Q: The target here is Prostate and testis expressed 1, from a bat, and the binder is a 78-residue minibinder. These are the two chains we start from.
Target sequence: MDRSLLRGLPVLFCCFRVLSGSFLDREYADSVQCTMCHIKFPGQKCTKGRGICFATTEEACTVGTIVKSDGTPWLTFMGCLKNCANVNNIKWSIYFVNFQCCRSHHFCNEQI
Starting binder sequence: NELEEFEKEAPYYNEQEKLFLYIMIAVAEELKSPKLRRLLIEDSKEVMKEARRKNLSALEILRESNKVKDKYHELEAQ

Folding the sequences together gives this model.
């Protein structure tokens, strides 16, 4: 009886290594696709850096806006940011900067 | 112009660095002096090198970039 249990341990260990390999593949495949645009002016298509980036587990999709002191939108940016954290109305000299982070789905940062 | 010159170097920067450098190029265009524009951009590149070496967060990069922007706005105001 105990011999069957001991034989199960090596098989379980082998399955664990296979799952670990698949887990590593799944972790890499868990990258989130993000809209990338380095510069976008209001009412225009992306001016520079249009594309797609892949956010790793340490990254998130971002969409950010920079507004002038009078509240006028100045530019929008989108991409992948490492250790992304939401930023609301950070004063940046004569500008205010906002950016938001998401990983909920592919292209979650695309502005509508 | 500064944007065209930067495009030649862009492949040597990662996507996050390019994001912030394009923002700083747009900031540099607010300056009247072409010399100060170029210097602002060069200092911004140094911020990105430091950020890579020290693994700075996006918020830390924004704060360091603000110091560069303030420096050159102050210089132009003189």
């Amino acid at each position: 009886m105990d011999r069957s249990l001991l034989r199960g341990l090596p098989v379980l260990f082998c399955c664990f290594r296979v799952l670990s390999g698949s887990f590593l593949d799944r972790e890499y495949a868990d990258s989130v696709q993000c809209t990338m645009c380095h510069i976008k002016f209001p009412g225009q298509k992306c001016t520079k850096g249009r594309g797609i980036c892949f956010a790793t587990t340490e990254e998130a999709c971002t969409v950010g806006t920079i507004v002038k002191s009078d509240g006028t939108p100045w530019l929008t940016f989108m991409g992948c940011l490492k250790n992304c954290a939401n930023v609301n109305n950070i004063k940046w000299s004569i500008y205010f900067v906002n950016f938001q982070c998401c990983r909920s789905h592919h292209f979650c940062n695309e502005q509508i | 112009n500064e944007l065209e010159e930067f495009e030649k170097e862009a492949p040597y920067y990662n996507e996050q660095e390019k994001l912030f450098l394009y923002i700083m190029i747009a900031v540099a265009e607010e300056l009247k002096s072409p010399k100060l524009r170029r210097l602002l951009i060069e200092d911004s590149k140094e911020v990105m090198k430091e950020a890579r070496r020290k693994n700075l967060s996006a918020l830390e990069i924004l704060r360091e970039s603000n110091k560069v922007k303030d420096k050159y706005h102050e210089l132009e105001a003189q």
How does the starting design sit?

A: Every structure and every verdict on binding here is a prediction, computed from a modelled interface rather than measured. In the model, two binder helices, helix 2 and helix 4, lie across a sheet of target strands, with helix 1 and a loop helping at the edges. Helix 2 supplies most of the greasy contact: L19 meets the target's H38, F77 and L81, while I23, M24 and V27 gather around its W92. Y22, also on helix 2, covers the target's H38, I39 and K48. Helix 4 brings L62 to W92 and V97, and its N66, K69 and D70 bond to S93. At the edges, the binder's E7 forms a salt bridge with the target's K48, and N55, in the loop before helix 4, hydrogen-bonds to K82.

Q: Take helix 2 first. What does K to Q at position 18 do?

A: This mutant is predicted to bind about as well as the starting design, which remains the current lead. K18 packs on the target's H38, and Q18 does the same. The swap removes a positive charge but keeps a long, polar side chain, so the charge probably matters little here.

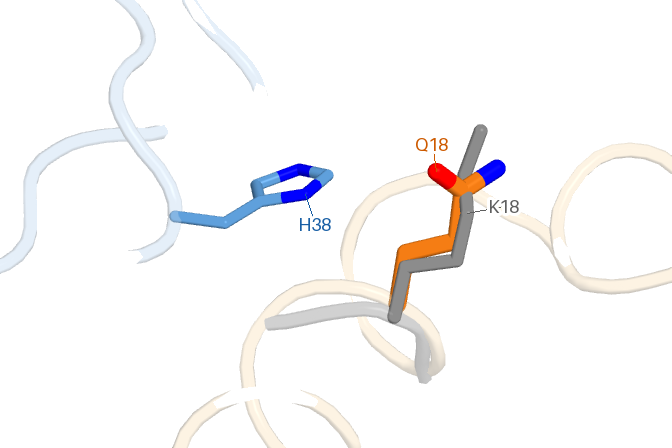
K to Q at position 18 beside the target's H38, with the old side chain in gray, the new one in orange and the target in blue. These views use one predicted model apiece and draw its polar contacts as dashes; the description keeps to bonds found in a majority of the models.

Q: And a double mutant, with K to M at position 18 on helix 2 and N to P at position 66 on helix 4?

A: It is predicted to weaken binding, so the current lead stays. The model settles on no reliable placement for this mutant, so its new contacts can't be read. In the lead, N66 packs on the target's W92 and hydrogen-bonds to the backbone of S93. Proline can't make that side-chain bond and tends to disrupt helices, which makes it a plausible culprit, but the two changes aren't separated.

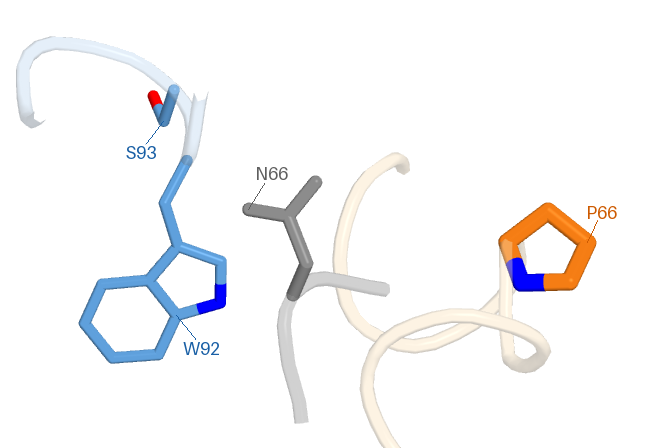
N to P at position 66, laid onto the earlier design's pose, near the target's W92 and S93.

Q: Next is Y to H at position 22, in the middle of helix 2.

A: The model expects this change to help binding by a large margin, and H22 is carried forward in the new current lead. Y22 packs on the target's H38, I39 and K48. H22 keeps all three and adds a hydrogen bond to H38. Nearby, I23 now reaches I39 and E30 meets W74, while E7 loses its salt bridge with K48 and K18 its contact with H38. A smaller, more polar ring probably suits this mixed patch better than a bulky phenol.

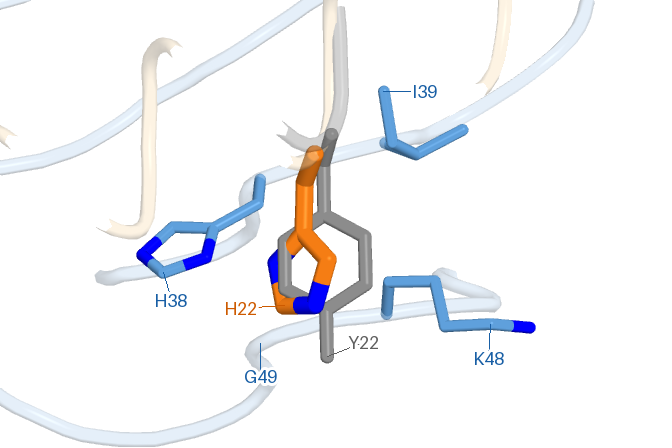
Y to H at position 22, with the target's H38, I39, K48 and G49.

Q: Now a pair near the start of helix 4: N to Y at position 55, in the loop, and A to K at position 58, on the helix.

A: Binding is predicted to diminish sharply, and the current lead is kept. Again the model finds no dependable pose. What is at stake is clear from the lead: N55 hydrogen-bonds to the target's K82, and A58 packs on its L81. A large ring replaces the first, and a charged chain faces a greasy residue in the second. Either could do harm, and this mutant can't say which does.

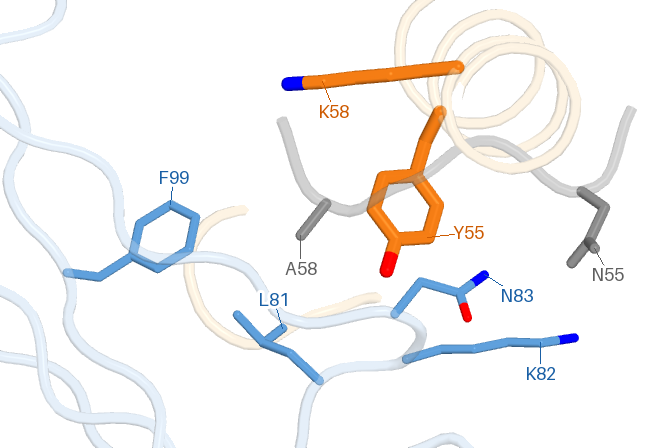
N to Y at position 55 and A to K at position 58, laid onto the earlier design's pose, near the target's L81, K82, N83 and F99.

Q: What about gentler choices at the same two positions, N to H at 55 and A to V at 58?

A: By the model, this mutant is also far less likely to bind, and the lead doesn't change. The whole binder shifts. H55 still bonds to the target's K82, but through its own backbone instead of its side chain, and V58 has no steady contact with the target. The shift also costs L3 its contact with K48 and Q16 its bond to the backbone of K82. New contacts, including a salt bridge from E30 to K68, don't make up for this in the prediction. The blame can't be divided between the two changes.

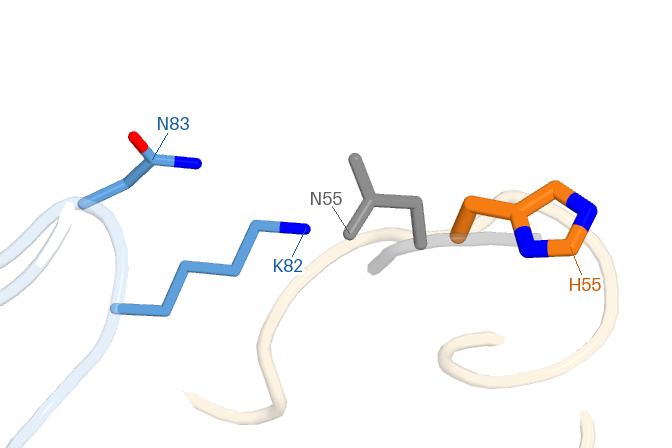
N to H at position 55, beside the target's K82 and N83.

Q: Consider L to M at position 19 on helix 2, together with N to S at position 66 on helix 4.

A: Predicted binding hardly moves, so neither change is adopted. L19 packs on the target's H38 and F77; M19 holds both and also touches L81. S66 keeps what N66 has, packing on W92 and bonding to the backbone of S93. Methionine is greasy like leucine, and serine is polar like asparagine, which probably explains why so little changes.

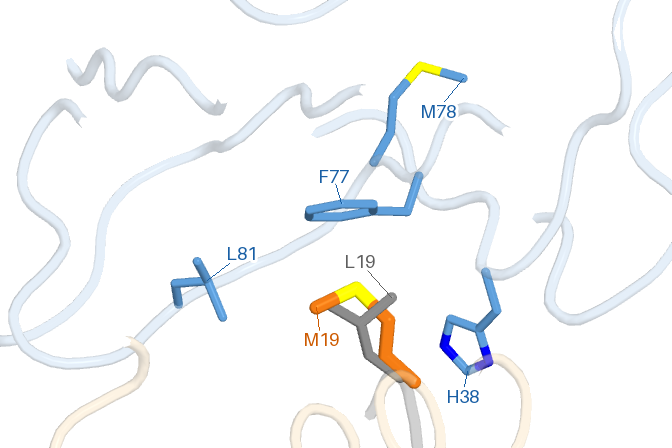
L to M at position 19, with the target's H38, F77, M78 and L81.

Q: Back to the loop, with a single change this time: N to W at position 55.

A: Binding is predicted to be hurt badly, and the current lead stands. With no trustworthy pose, the new contacts are unknown, but only one residue differs, so the loss belongs to this swap. N55 is small and polar, and its side chain hydrogen-bonds to the target's K82. Tryptophan is much larger and mostly greasy, so it probably can't fill that role in the same space.

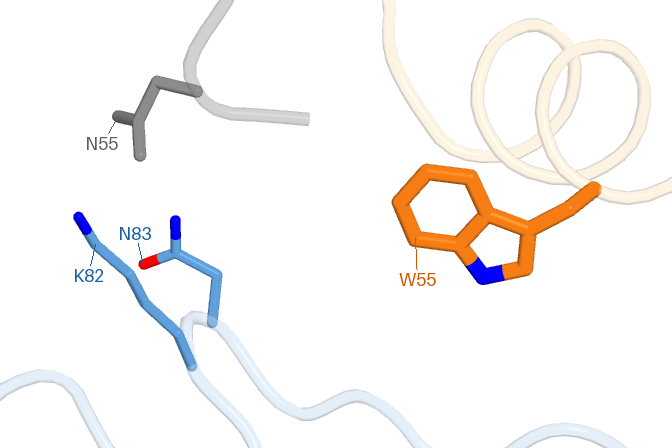
N to W at position 55, laid onto the earlier design's pose, near the target's K82 and N83.

Q: On helix 2, A26 faces the target's W74. What happens with A to P at position 26?

A: The mutant is less likely to bind, by the model, and isn't taken up. Yet its contacts grow: A26 packs on W74 alone, while P26 also reaches I39 and F41. E7 regains its salt bridge with K48, though E30 loses W74. Extra contact evidently isn't enough. Proline fits poorly in the middle of a helix, and that is a likely reason for the loss.

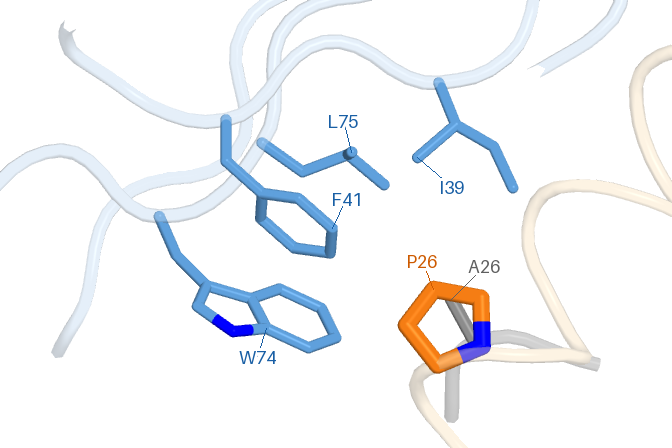
A to P at position 26, with the target's I39, F41, W74 and L75.

Q: Then A to L at position 26, paired with A to V at position 58 on helix 4?

A: This pair is expected to hurt binding, and the lead is unchanged. L26 packs on the target's I39, F41 and W74, and V58 packs on L81 and F99, so both new side chains touch more than the alanines do. E30 again loses W74, and I23 loses I39. The contacts don't settle why the prediction falls, nor which change is responsible.

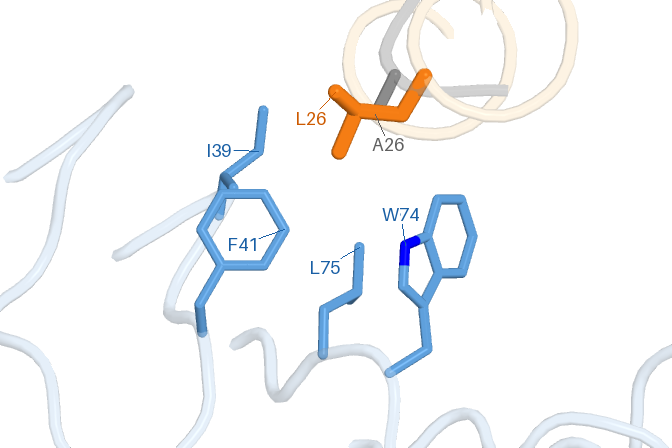
A to L at position 26, with the target's I39, F41, W74 and L75.

Q: Out at the edge, on helix 1, how does L to Q at position 3 fare?

A: It is predicted to make almost no difference, so L3 stays in the current lead. L3 packs on the target's K48, and so does Q3, while E7 regains its salt bridge with the same lysine. Glutamine is polar but still long enough to lie against K48, which probably explains the tolerance.

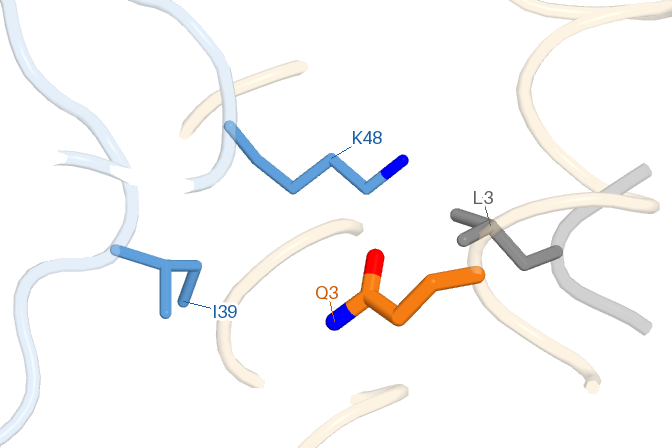
L to Q at position 3, near the target's I39 and K48.

Q: In the loop just before helix 4, try S to M at position 57.

A: The model predicts a large loss of binding, and the lead is kept. S57 only grazes the target's N83, whereas M57 packs against it. More contact comes with a worse prediction here. A bulky, greasy side chain against a polar asparagine is probably a poor match.

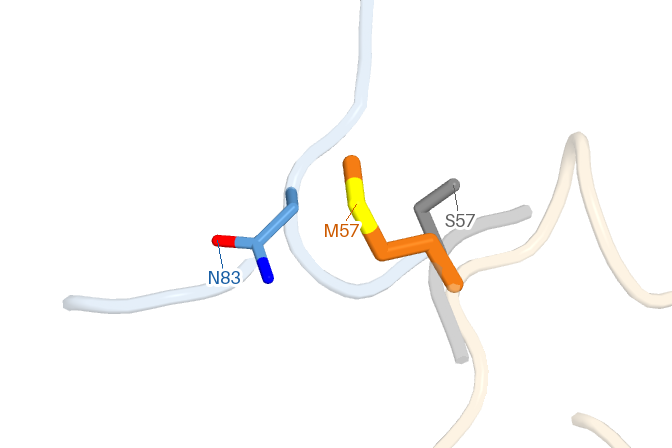
S to M at position 57, beside the target's N83.

Q: Another pair: A to V at position 26 on helix 2 and N to S at position 66 on helix 4.

A: Together they are predicted to strengthen binding, and both pass into the new current lead. V26 packs on the target's I39, F41 and W74, where A26 has only W74. S66 keeps the packing on W92 and the bond to the backbone of S93, and its neighbor S65 gains a hydrogen bond to W92. E30 loses W74. Proline and leucine touch the same three residues at position 26, so those contacts alone can't explain the gain; valine's moderate size, without proline's constraint, may help. The shares of the two changes remain unseparated.

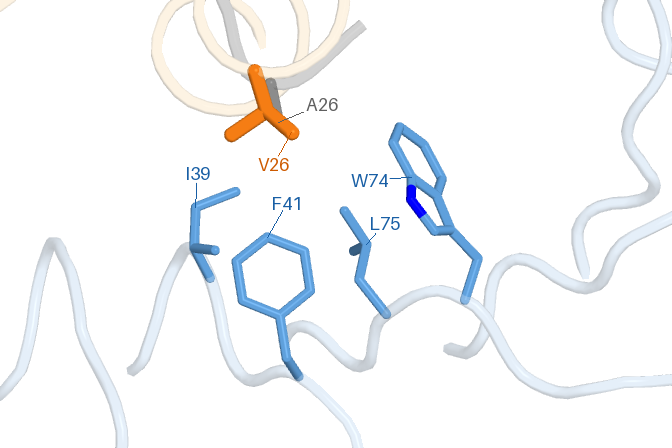
A to V at position 26, with the target's I39, F41, W74 and L75.

Q: With H22 now in the lead, what does H to K at position 22 do?

A: It is predicted to diminish binding severely, so H22 remains. K22 keeps the hydrogen bond to the target's H38 and the packing on H38 and I39, but loses K48. I23 also gives up I39, and L62 gives up V97. Putting a positive charge near the target's own lysine probably works against the interface.

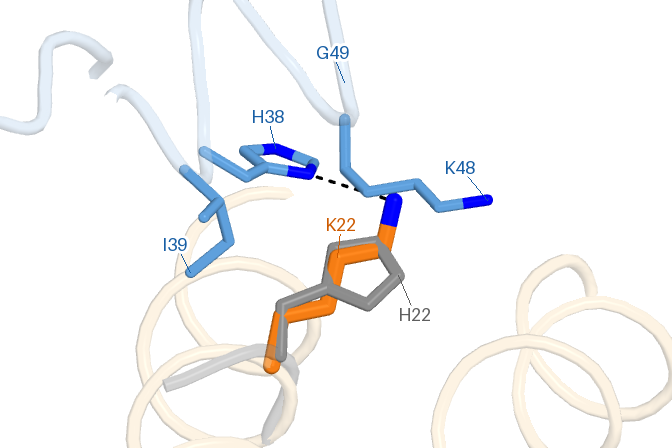
H to K at position 22, with the target's H38, I39, K48 and G49.

Q: What about E to T at position 30, toward the end of helix 2, along with N to P at position 55 in the loop?

A: This mutant is far less likely to bind, by the model, and the lead holds. E30 hydrogen-bonds to the target's Y95; the shorter T30 makes only slight contact with Y95 and W74. P55 has no steady contact, so the bond from N55 to K82 is gone, and Q16 loses its bond to the backbone of K82. Both changes give up polar contacts, and their effects can't be told apart.

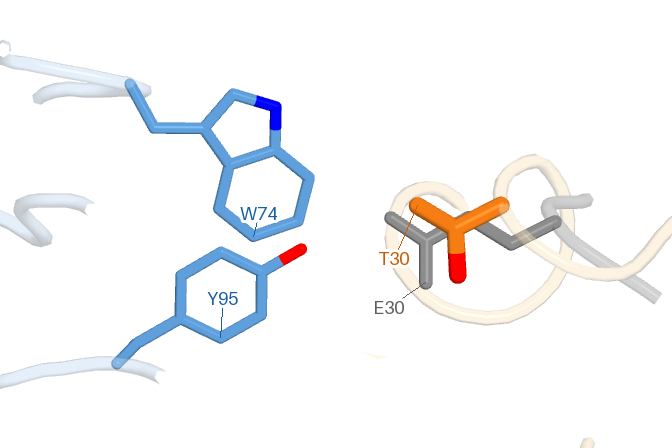
E to T at position 30, near the target's W74 and Y95.

Q: On helix 4, S65 hydrogen-bonds to the target's W92. How about S to E at position 65?

A: Predicted binding stays about level, and S65 is retained. E65 loses the hydrogen bond and only skims W92. That bond therefore seems to count for little by itself, at least in the model.

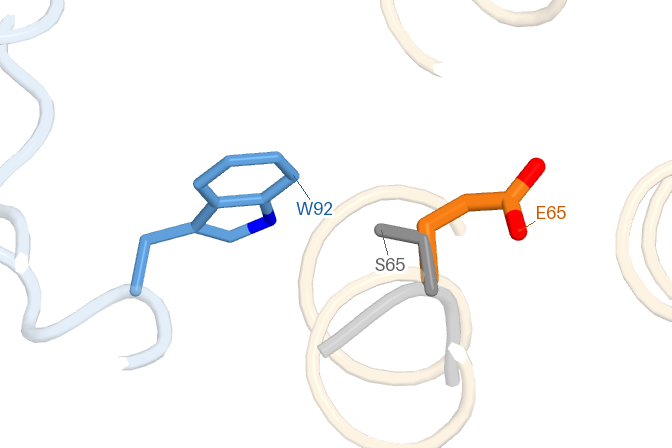
S to E at position 65, beside the target's W92.

Q: And L to F at position 19, in the core of helix 2's contact?

A: A large drop in binding is predicted, so L19 stays in place. F19 packs on the target's H38 and F77, as L19 does, and adds L81. Around it, I23 loses I39 and S65 loses its bond to W92. The rigid aromatic ring is bulkier than leucine and probably fits poorly here, even though it touches more.

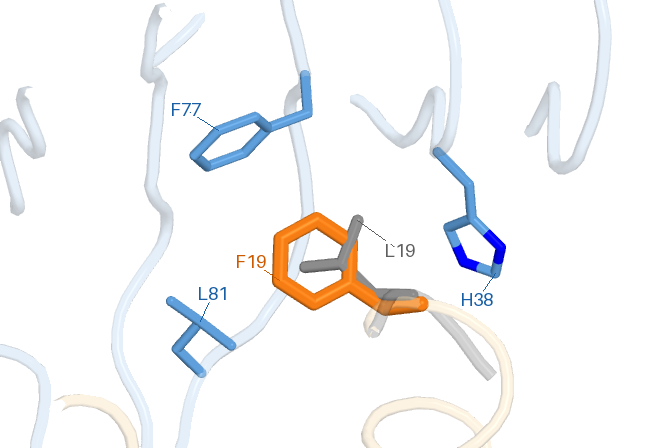
L to F at position 19, with the target's H38, F77 and L81.

Q: Position 65 again, now S to T.

A: The model expects this change to help, and T65 joins the current lead. T65 keeps the hydrogen bond to the target's W92, while E15, on helix 2, loses its bond to H38. Nothing in these contacts accounts for the gain. Threonine's extra methyl group may help beside a large aromatic residue, but that is only a guess.

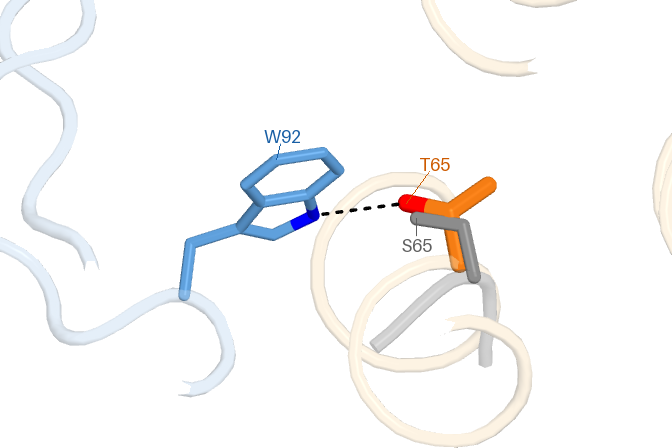
S to T at position 65, beside the target's W92.

Q: Finally, E to D at position 7 on helix 1, with K to Y at position 69 on helix 4?

A: The pair is predicted to leave binding much as it is, and neither change is adopted. D7 keeps the salt bridge with the target's K48, as its negative charge would suggest. Y69 still packs on W92, S93 and Y95 and adds I94, but drops K69's hydrogen bond to S93. More packing may offset the lost bond.

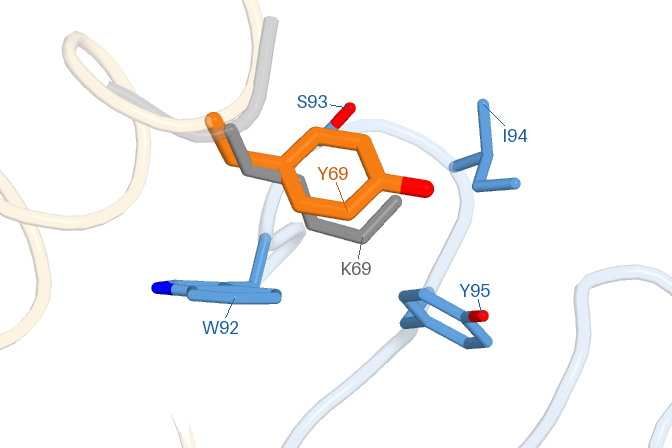
K to Y at position 69, with the target's W92, S93, I94 and Y95.

Q: So which design comes out best overall?

A: The lead carrying H22, V26, T65 and S66 does. The model predicts far stronger binding for it than for the starting design.
Final binder sequence: NELEEFEKEAPYYNEQEKLFLHIMIVVAEELKSPKLRRLLIEDSKEVMKEARRKNLSALEILRETSKVKDKYHELEAQ

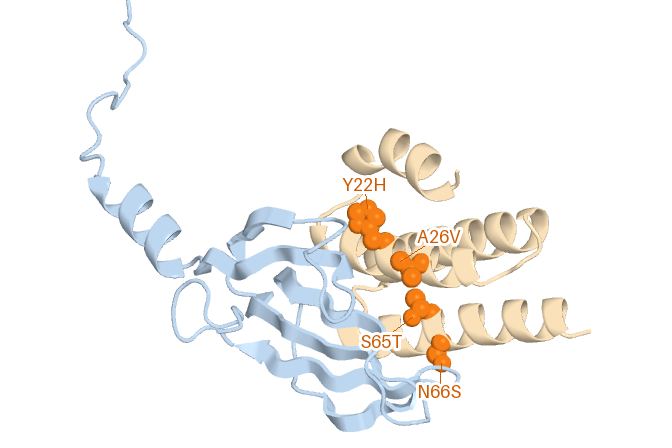
The whole final complex, with the target in pale blue, the binder in pale orange and the side chains that differ from the start as orange spheres.

Q: What does this target want from a binder, then?

A: The predictions favor a greasy helix 2 with a few well-placed polar groups. At position 22, beside the target's H38, I39 and K48, histidine does best, tyrosine is weaker and lysine is much worse, so avoid a positive charge near K48. At position 19, leucine suits H38 and F77; methionine seems tolerated, though tested only with another change, and phenylalanine is to be avoided. At position 26, valine looks best against I39, F41 and W74, with the caveat that it arrives alongside S66. Proline is unfavorable there, and leucine is doubtful because it was tested only with V58.

In the loop, keep N55 for its bond to the target's K82. Tryptophan alone does great harm, and tyrosine, histidine and proline all appear in mutants that fare badly, though each has a partner change. Keep position 57 small, since methionine is strongly disfavored. A58 is best left alone, although neither of its replacements is tested by itself.

On helix 4, small polar side chains suit the area around W92 and S93: threonine at 65 and serine at 66, while proline at 66 is suspect. Positions 3 and 18 accept glutamine with little change, so they offer freedom rather than strength. I23, M24, V27, L62 and D70 also make contacts in the final model, but none is varied here, so their importance is inferred from position alone. The broadest lesson is that more contact isn't always better: P26, M57 and F19 all touch more of the target, yet are predicted to bind less well.